An arginine on a loop of the Porphyromonas haloacid dehalogenase marked the site for a 73-residue helical minibinder. The same site included a pair of leucines, an acidic stretch of helix and a further helix bearing a tryptophan and a glutamate.

Target sequence: MIKDIVFDFGGVLVDLAPDEAIRRLISLGIRDANTLLDPYLQRGVFKLLEDGTLTTEEFEQELRDTYKKEFTHEQLLWAIGGFIKGIPLYKFETLRKLQKEFRVSVLSNTNPYILEMVDTPSFLNNTPLSQWVDKIYASCQMRLLKPAPEIYREMLKQGDMEPSTTLFLDDGWANVEAAKSVGIRALHVLNGEDWREKVNKIILG

Starting binder sequence: MTEAEKGLKFVRRFTKSLEKDLANLERTVARMEGGDKGLGNLALAYLQMVRNHALNIEDYLDVVEEAIKELAK

Structure prediction before any mutation:
């Protein structure tokens, strides 16, 4: 029986607009932002931000050094925050319903700017993300990235989760395959999909 | 920290990342040869990540070389 349901964040719980984040970064003078923000390229200093190697202060200093420009924290928060296009309420209301029977968590390759933005009441209905779910497992805090098997094992350890009773949803096939490879039950969903029927089939059957 | 020292720090970081993802690729391929199915996307992802780590290493070696040339002037 499933005890834990773990959701990817981007494309699964929130709608993404990578092009908007890229446009914002370009407007600040980061001309190669399209390469920097590709989550599958793992290039440059953004990868080091997502795996926790760099603090935001170190990341900002690297940007100043590379582009020979000043960047404020607020500018970068605004620009990187462009990643989030929409926050569909019905998905988060579904998380609340699921929490009556299951522990509900997030496992995300993410960065401190996104974590800061979602940790405010303005995230959704005067409620920060941390109050919509039981736990947030963030790559930059864990110092590990999907699809490395270590991030799934560390999540299972921190949450005292059994792989065989954990359901994981992600829109990346490699992330799903990595979760399965460590014994987690995993469900591939399409980016932006309403996954409620797929989840109900698993938890009810 | 000097530019050369920062460049070397990043070279070491990406070298570690390359080593980890190469080991993950090797283990994934071994499981595929042992008959495990549904690992193809994972294996391709590790391969692409290894390639990208190598490109990151090249980029930061260029930074180190430029910093050394400036110090030699």
């Amino acid at each position: 029986m499933i005890k834990d349901i773990v959701f990817d964040f981007g494309g699964v719980l929130v709608d993404l607009a990578p092009d908007e984040a890229i446009r914002r970064l370009i407007s600040l003078g980061i001309r190669d932002a399209n390469t920097l923000l590709d989550p599958y390229l793992q290039r440059g200093v953004f990868k080091l931000l997502e795996d926790g190697t760099l603090t935001t202060e170190e990341f900002e200093q690297e940007l100043r050094d590379t582009y020979k420009k000043e960047f404020t924290h607020e500018q970068l928060l605004w620009a990187i925050g462009g990643f989030i296009k929409g926050i569909p309420l019905y998905k988060f209301e579904t998380l609340r319903k699921l929490q009556k029977e299951f522990r509900v968590s997030v496992l995300s390759n993410t960065n401190p700017y996104i974590l800061e933005m979602v940790d405010t009441p303005s995230f959704l209905n005067n409620t920060p993300l941390s109050q919509w779910v039981d736990k947030i497992y963030a790559s930059c805090q864990m110092r590990l990235l999907k699809p490395a098997p270590e991030i799934y094992r560390e999540m299972l350890k921190q949450g005292d989760m059994e792989p065989s009773t954990t359901l994981f949803l992600d829109d990346g096939w490699a992330n799903v395959e990595a979760a399965k490879s460590v014994g987690i039950r995993a469900l591939h969903v399409l980016n932006g999909e309403d996954w409620r029927e797929k989840v109900n089939k698993i938890i009810l059957g | 920290m000097t530019e050369a020292e920062k460049g070397l720090k990043f070279v070491r970081r990406f070298t570690k990342s390359l080593e980890k993802d190469l080991a993950n690729l090797e283990r994934t391929v071994a499981r595929m040869e042992g008959g495990d199915k549904g690992l193809g996307n994972l294996a391709l992802a590790y391969l692409q990540m290894v390639r990208n780590h190598a490109l990151n290493i090249e980029d930061y070696l260029d930074v180190v070389e430029e910093a050394i040339k400036e110090l030699a002037k």

All structures and binding outcomes described here were computed, and none was measured.

At the start, the binder's first helix placed Lys6 against target Glu62 and Asp65, and Phe10 and Phe14 against target Leu48. Its second helix ran from target Glu177, past Pro147, to that loop arginine, Arg43. Each design made one change to the template, meaning the best binder so far, and was compared with it.

R31Q, in the first helix, was predicted to impair binding severely. Binder Arg31 had rested against target Ser181 and hydrogen-bonded to its backbone, whereas the glutamine design could not be placed on the target with confidence. The loss of reach or charge may have mattered, although so small a contact hardly explained so large an effect.

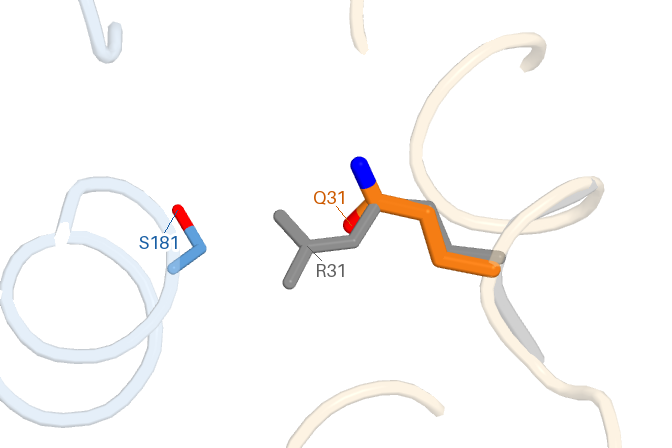
R31Q laid onto the template's pose near target Ser181, with the old side chain gray, the new one orange and the target blue. Throughout, dashed lines are the polar contacts of just the one model drawn; a bond that most other predictions lack is treated as absent in the text.

With K6R, the modelled interface improved. Binder Lys6 had formed salt bridges with target Glu62 and Asp65. Arginine kept only the bridge to Glu62 but lay against both residues, and binder Arg27 gained a bridge to target Glu150. The added contact, helped by arginine's broad guanidinium group, may have outweighed a close approach to the positive charge of target Lys68. This design became the template.

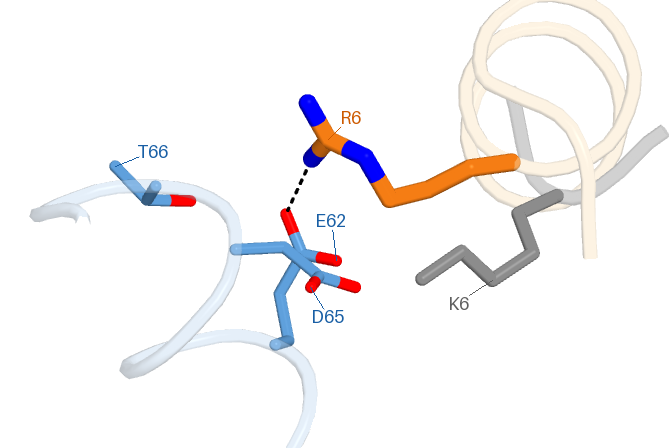
K6R beside target Glu62, Asp65 and Thr66.

L39T, in the loop between the binder's helices, had a strongly negative predicted effect. Leu39 had only grazed target Glu177 and Ser181, yet with threonine no reliable binding arrangement emerged. The contacts did not explain this; perhaps leucine supported the turn into the second helix.

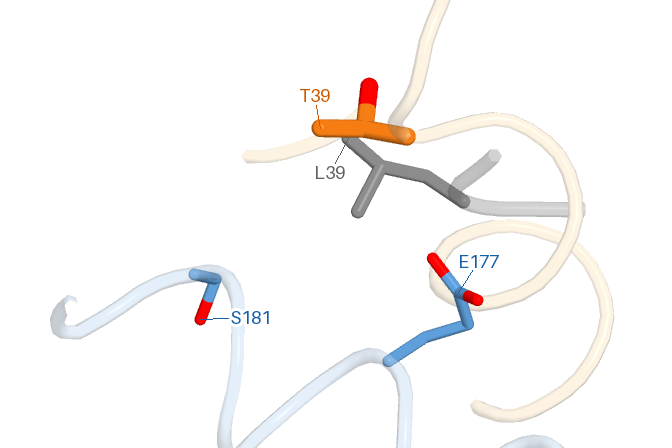
L39T near target Glu177 and Ser181.

R6Y was predicted to diminish binding greatly. Tyrosine offered a hydrogen bond to target Glu62 in place of arginine's salt bridge and its packing against Glu62 and Asp65. Binder Phe10 also lost contact with target Glu62. A large neutral ring was apparently a poor substitute for a positive group on this acidic surface.

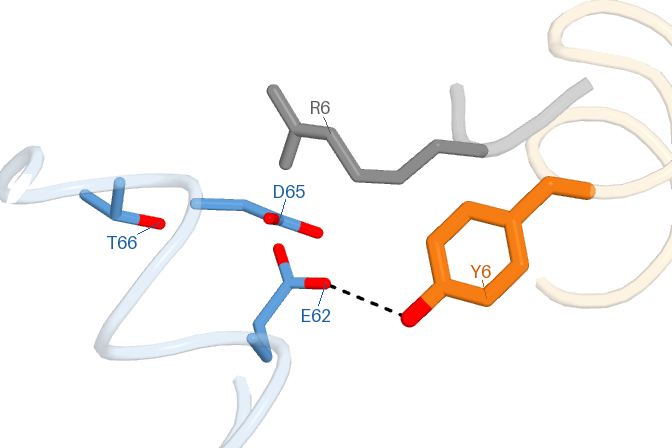
R6Y with target Glu62, Asp65 and Thr66.

After N41G, the modelled interface deteriorated sharply. Binder Asn41 had lain against target Trp173 and Glu177, hydrogen-bonding to the glutamate through both backbone and side chain. The glycine design had no dependable placement. Glycine removes side-chain packing and makes a backbone more flexible, and either could have unsettled the start of the second helix.

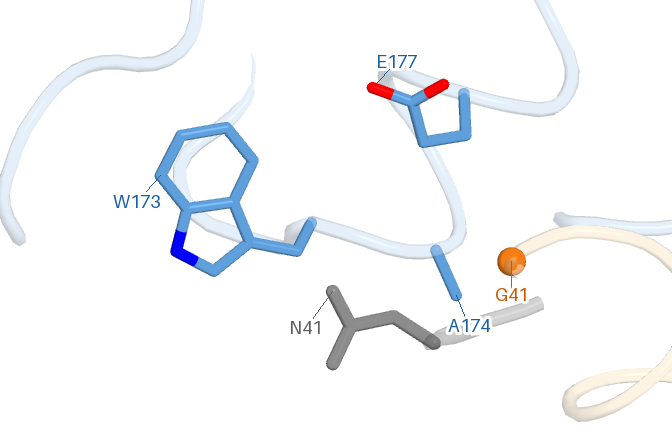
N41G facing target Trp173, Ala174 and Glu177.

R13I was predicted to boost binding substantially. In the template, binder Arg13 had touched target Thr53 and Leu54 and formed a salt bridge with Glu58. Isoleucine gave up that bridge and settled against target Leu48 and Thr53. A compact hydrocarbon side chain probably suited this spot because it extended the nonpolar cluster of binder Phe10 and Phe14. The change joined K6R in the template.

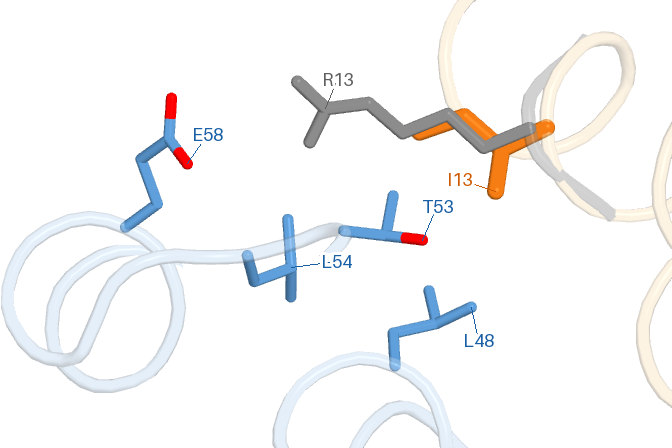
R13I among target Leu48, Thr53, Leu54 and Glu58.

For Y60H, the predicted effect was strongly negative. Binder Tyr60 had packed against target Glu62 and hydrogen-bonded to it, while histidine merely brushed target Arg43. Binder Arg6 also lost its packing against Glu62. The smaller ring probably could not span the distance that tyrosine and its hydroxyl had covered.

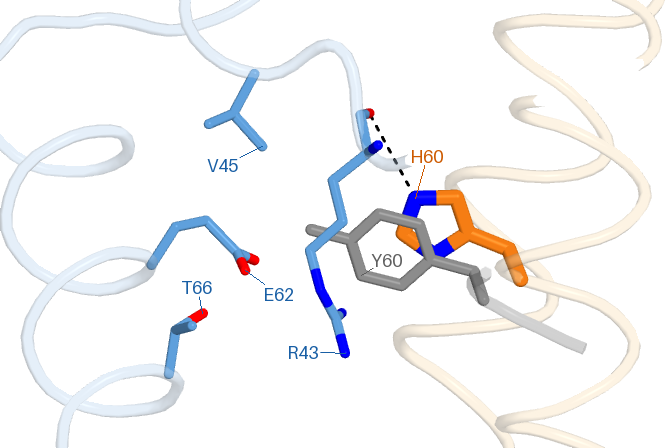
Y60H with target Arg43, Val45, Glu62 and Thr66.

R31N made the modelled interface deteriorate badly. Binder Arg31 made only marginal contact with target Ser181 in this template, and asparagine made no lasting contact at all. Nearby, binder Gly40 lost its hydrogen bond to target Glu177, and binder Asn41 came off target Trp173. Both neutral amides had now fared poorly at position 31, suggesting a role for arginine that its direct contacts did not reveal.

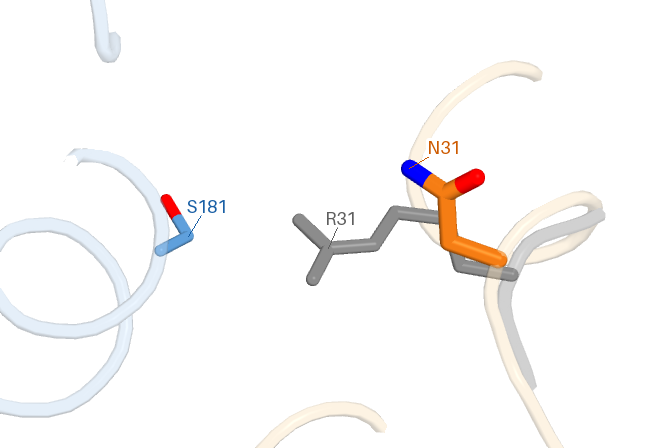
R31N near target Ser181.

R6N was predicted to impair binding heavily. Asparagine scarcely reached target Glu62, so arginine's salt bridge and its packing against Glu62 and Asp65 disappeared. As with tyrosine, polarity without a positive charge seemed insufficient here.

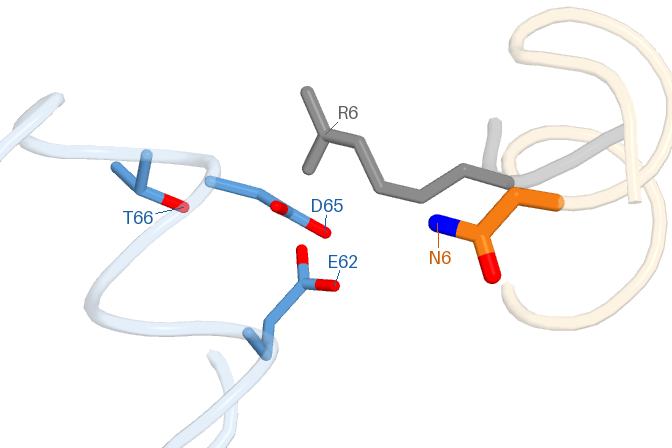
R6N opposite target Glu62, Asp65 and Thr66.

G40H left predicted binding essentially unchanged. Binder residue 40 hydrogen-bonded to target Glu177 through its backbone both before and after, which probably explained why a side chain could be added at little cost. Contacts elsewhere were both gained and lost, and the template kept glycine.

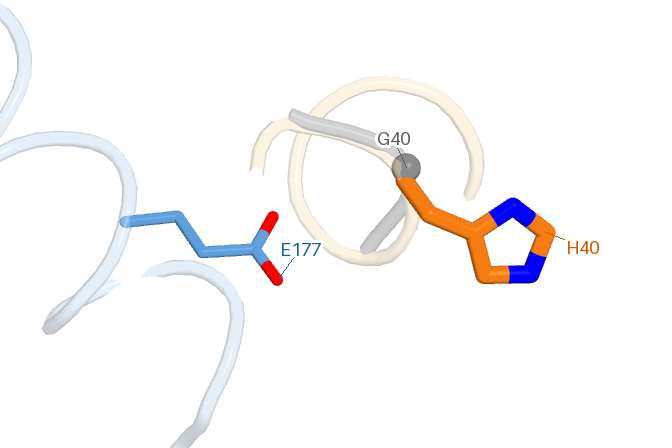
G40H beside target Glu177.

R6K, a return to the starting residue, was predicted to diminish binding. Lysine again formed salt bridges with target Glu62 and Asp65 but lacked arginine's packing against them, and binder Tyr60 no longer rested on Glu62. The penalty was smaller than for tyrosine or asparagine. Taken together, the variants suggested that position 6 benefited first from positive charge and then from close contact.

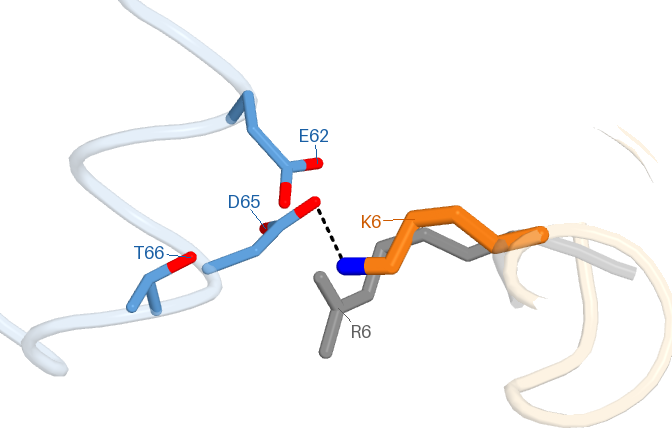
R6K with target Glu62, Asp65 and Thr66.

With F10R, the modelled interface deteriorated. Binder Phe10 had spread across target Val45, Leu48, Leu54 and Glu62. Arginine packed only against Leu48, though it added a salt bridge to Glu62. Meanwhile, binder Arg6 lost its packing against the acidic pair, and binder Ile13 came away from target Leu48. The new bridge apparently did not repay the disruption of the hydrophobic cluster.

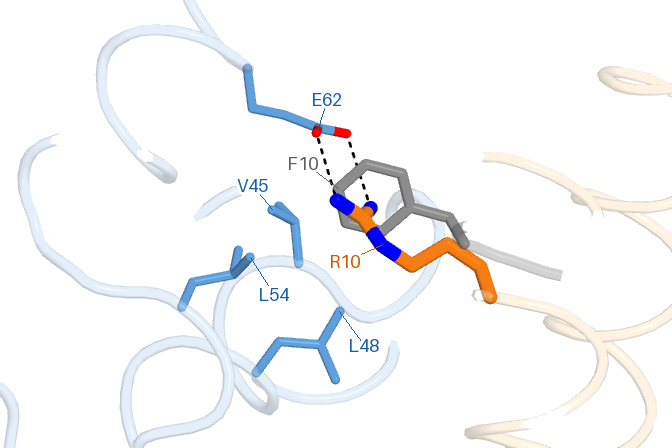
F10R among target Val45, Leu48, Leu54 and Glu62.

N56L had a negative predicted effect. Binder Asn56 had hydrogen-bonded to the backbone of target Gln42 and Gly44 while lying against Arg43. Leucine touched Arg43 and Gly44, but its side chain could form no hydrogen bonds, and the salt bridge from binder Asp59 to target Arg43 also vanished. The exposed backbone of this loop seemed to favor a polar partner.

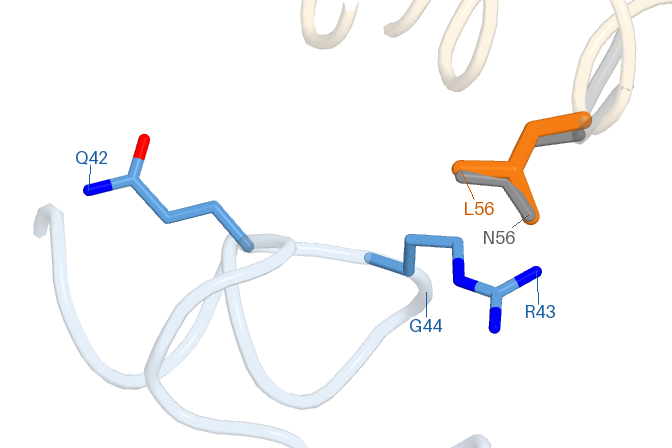
N56L against target Gln42, Arg43 and Gly44.

L42E was predicted to diminish binding drastically. Binder Leu42 had nestled among target Pro147, Glu177 and Ala178, with its backbone hydrogen-bonded to Glu177. Glutamate instead touched target Pro149 and paired with Arg153, and the whole binder shifted. Binder Gly40 lost its bond to target Glu177, and even distant Phe10 left target Leu54. Burying a carboxylate is costly, so the charge probably could not occupy leucine's place.

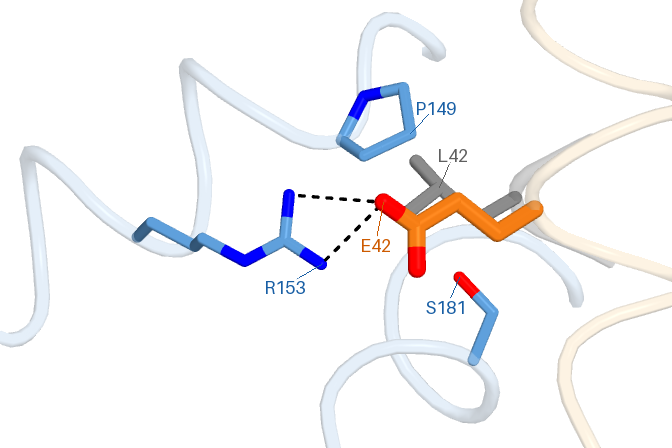
L42E with target Pro149, Arg153 and Ser181, the old binder laid onto the new pose.

N56D was predicted to improve binding. Aspartate, nearly the same shape as asparagine, retained the packing against target Arg43 and a hydrogen bond to the backbone of Gly44. It lost the bond to target Gln42 but gained a salt bridge to Arg43, and binder Ser17 regained a hydrogen bond to target Lys47. Unlike leucine, it remained a partner for the loop's backbone while also complementing the arginine's charge, a likely reason for the gain. N56D entered the template alongside K6R and R13I.

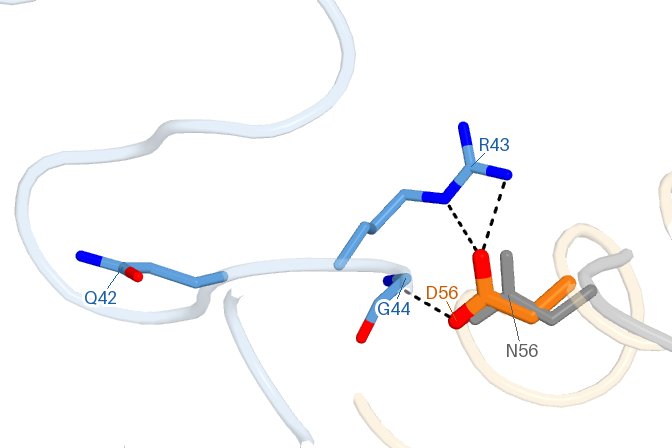
N56D against target Gln42, Arg43 and Gly44.

For N41E, the predicted effect was roughly neutral. Glutamate preserved the packing against target Trp173 and Glu177 and the backbone hydrogen bond to Glu177, losing only the side-chain bond. Set beside the glycine result, this suggested that packing or helix stability mattered more than that particular bond. The template retained Asn41.

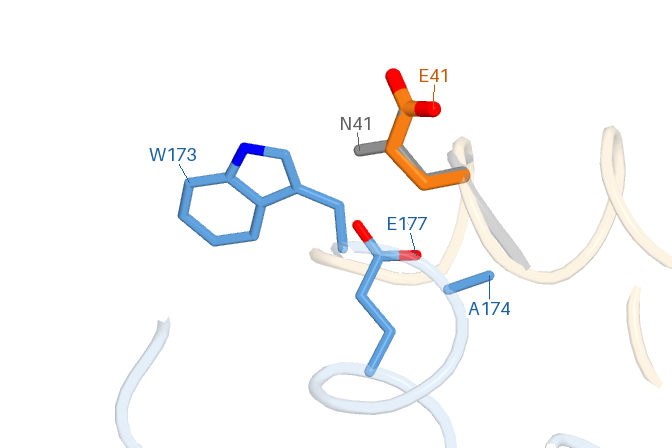
N41E facing target Trp173, Ala174 and Glu177.

I13V made little difference to predicted binding. The smaller valine lost contact with target Thr53 but stayed on Leu48, while binder Glu3 gained a salt bridge to target Lys68. Nonpolar contact with Leu48, shared by valine and isoleucine but absent with arginine, appeared to be the useful feature. Ile13 remained in the template.

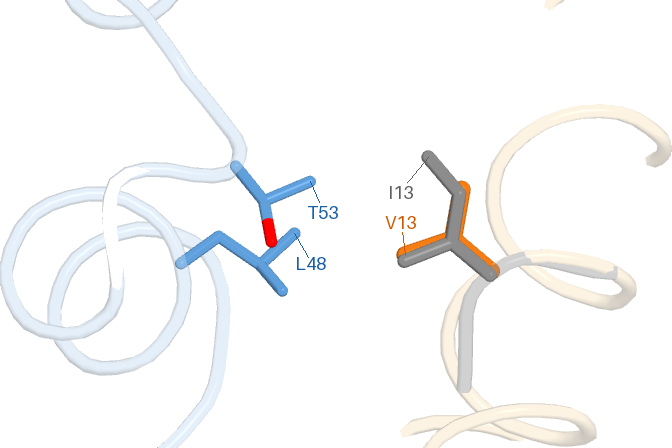
I13V beside target Leu48 and Thr53.

The best design overall carried K6R, R13I and N56D. Its interface was modelled with confidence, and its predicted binding was far better than that of the starting binder.

Final binder sequence: MTEAERGLKFVRIFTKSLEKDLANLERTVARMEGGDKGLGNLALAYLQMVRNHALDIEDYLDVVEEAIKELAK

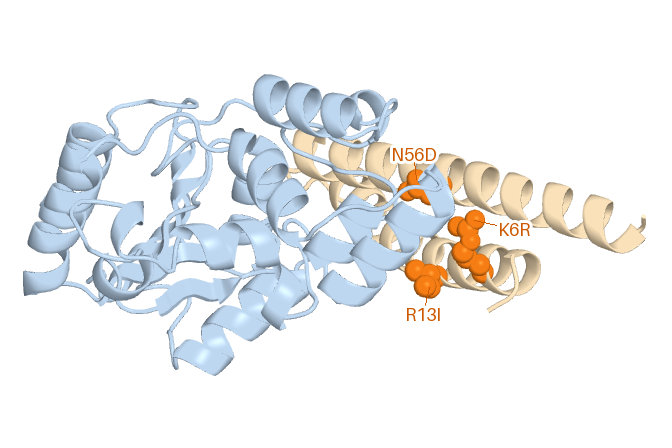
The whole final complex, with the target pale blue, the binder pale orange and the side chains changed by K6R, R13I and N56D as orange spheres.

Along the binder's first helix, the predictions favored a positive side chain at position 6 against target Glu62 and Asp65, with arginine ahead of lysine. Beside it they favored a hydrophobic cluster over target Leu48, made of binder Phe10, Phe14 and either isoleucine or valine at 13. On the second helix, they favored aspartate at 56, which joined binder Asp59 around target Arg43, and tyrosine at 60 to reach target Glu62. The start of that helix held target Glu177 through its backbone, tolerating histidine at 40 and glutamate at 41, while binder Leu42 supplied nonpolar packing against target Pro147 and Ala178.

The predictions disfavored charged residues at binder positions 10, 13 and 42, neutral replacements at 6, glycine at 41, leucine at 56 and histidine at 60. They also favored keeping binder Arg31 and Leu39, where every replacement tried was costly even though both residues made little contact with the target.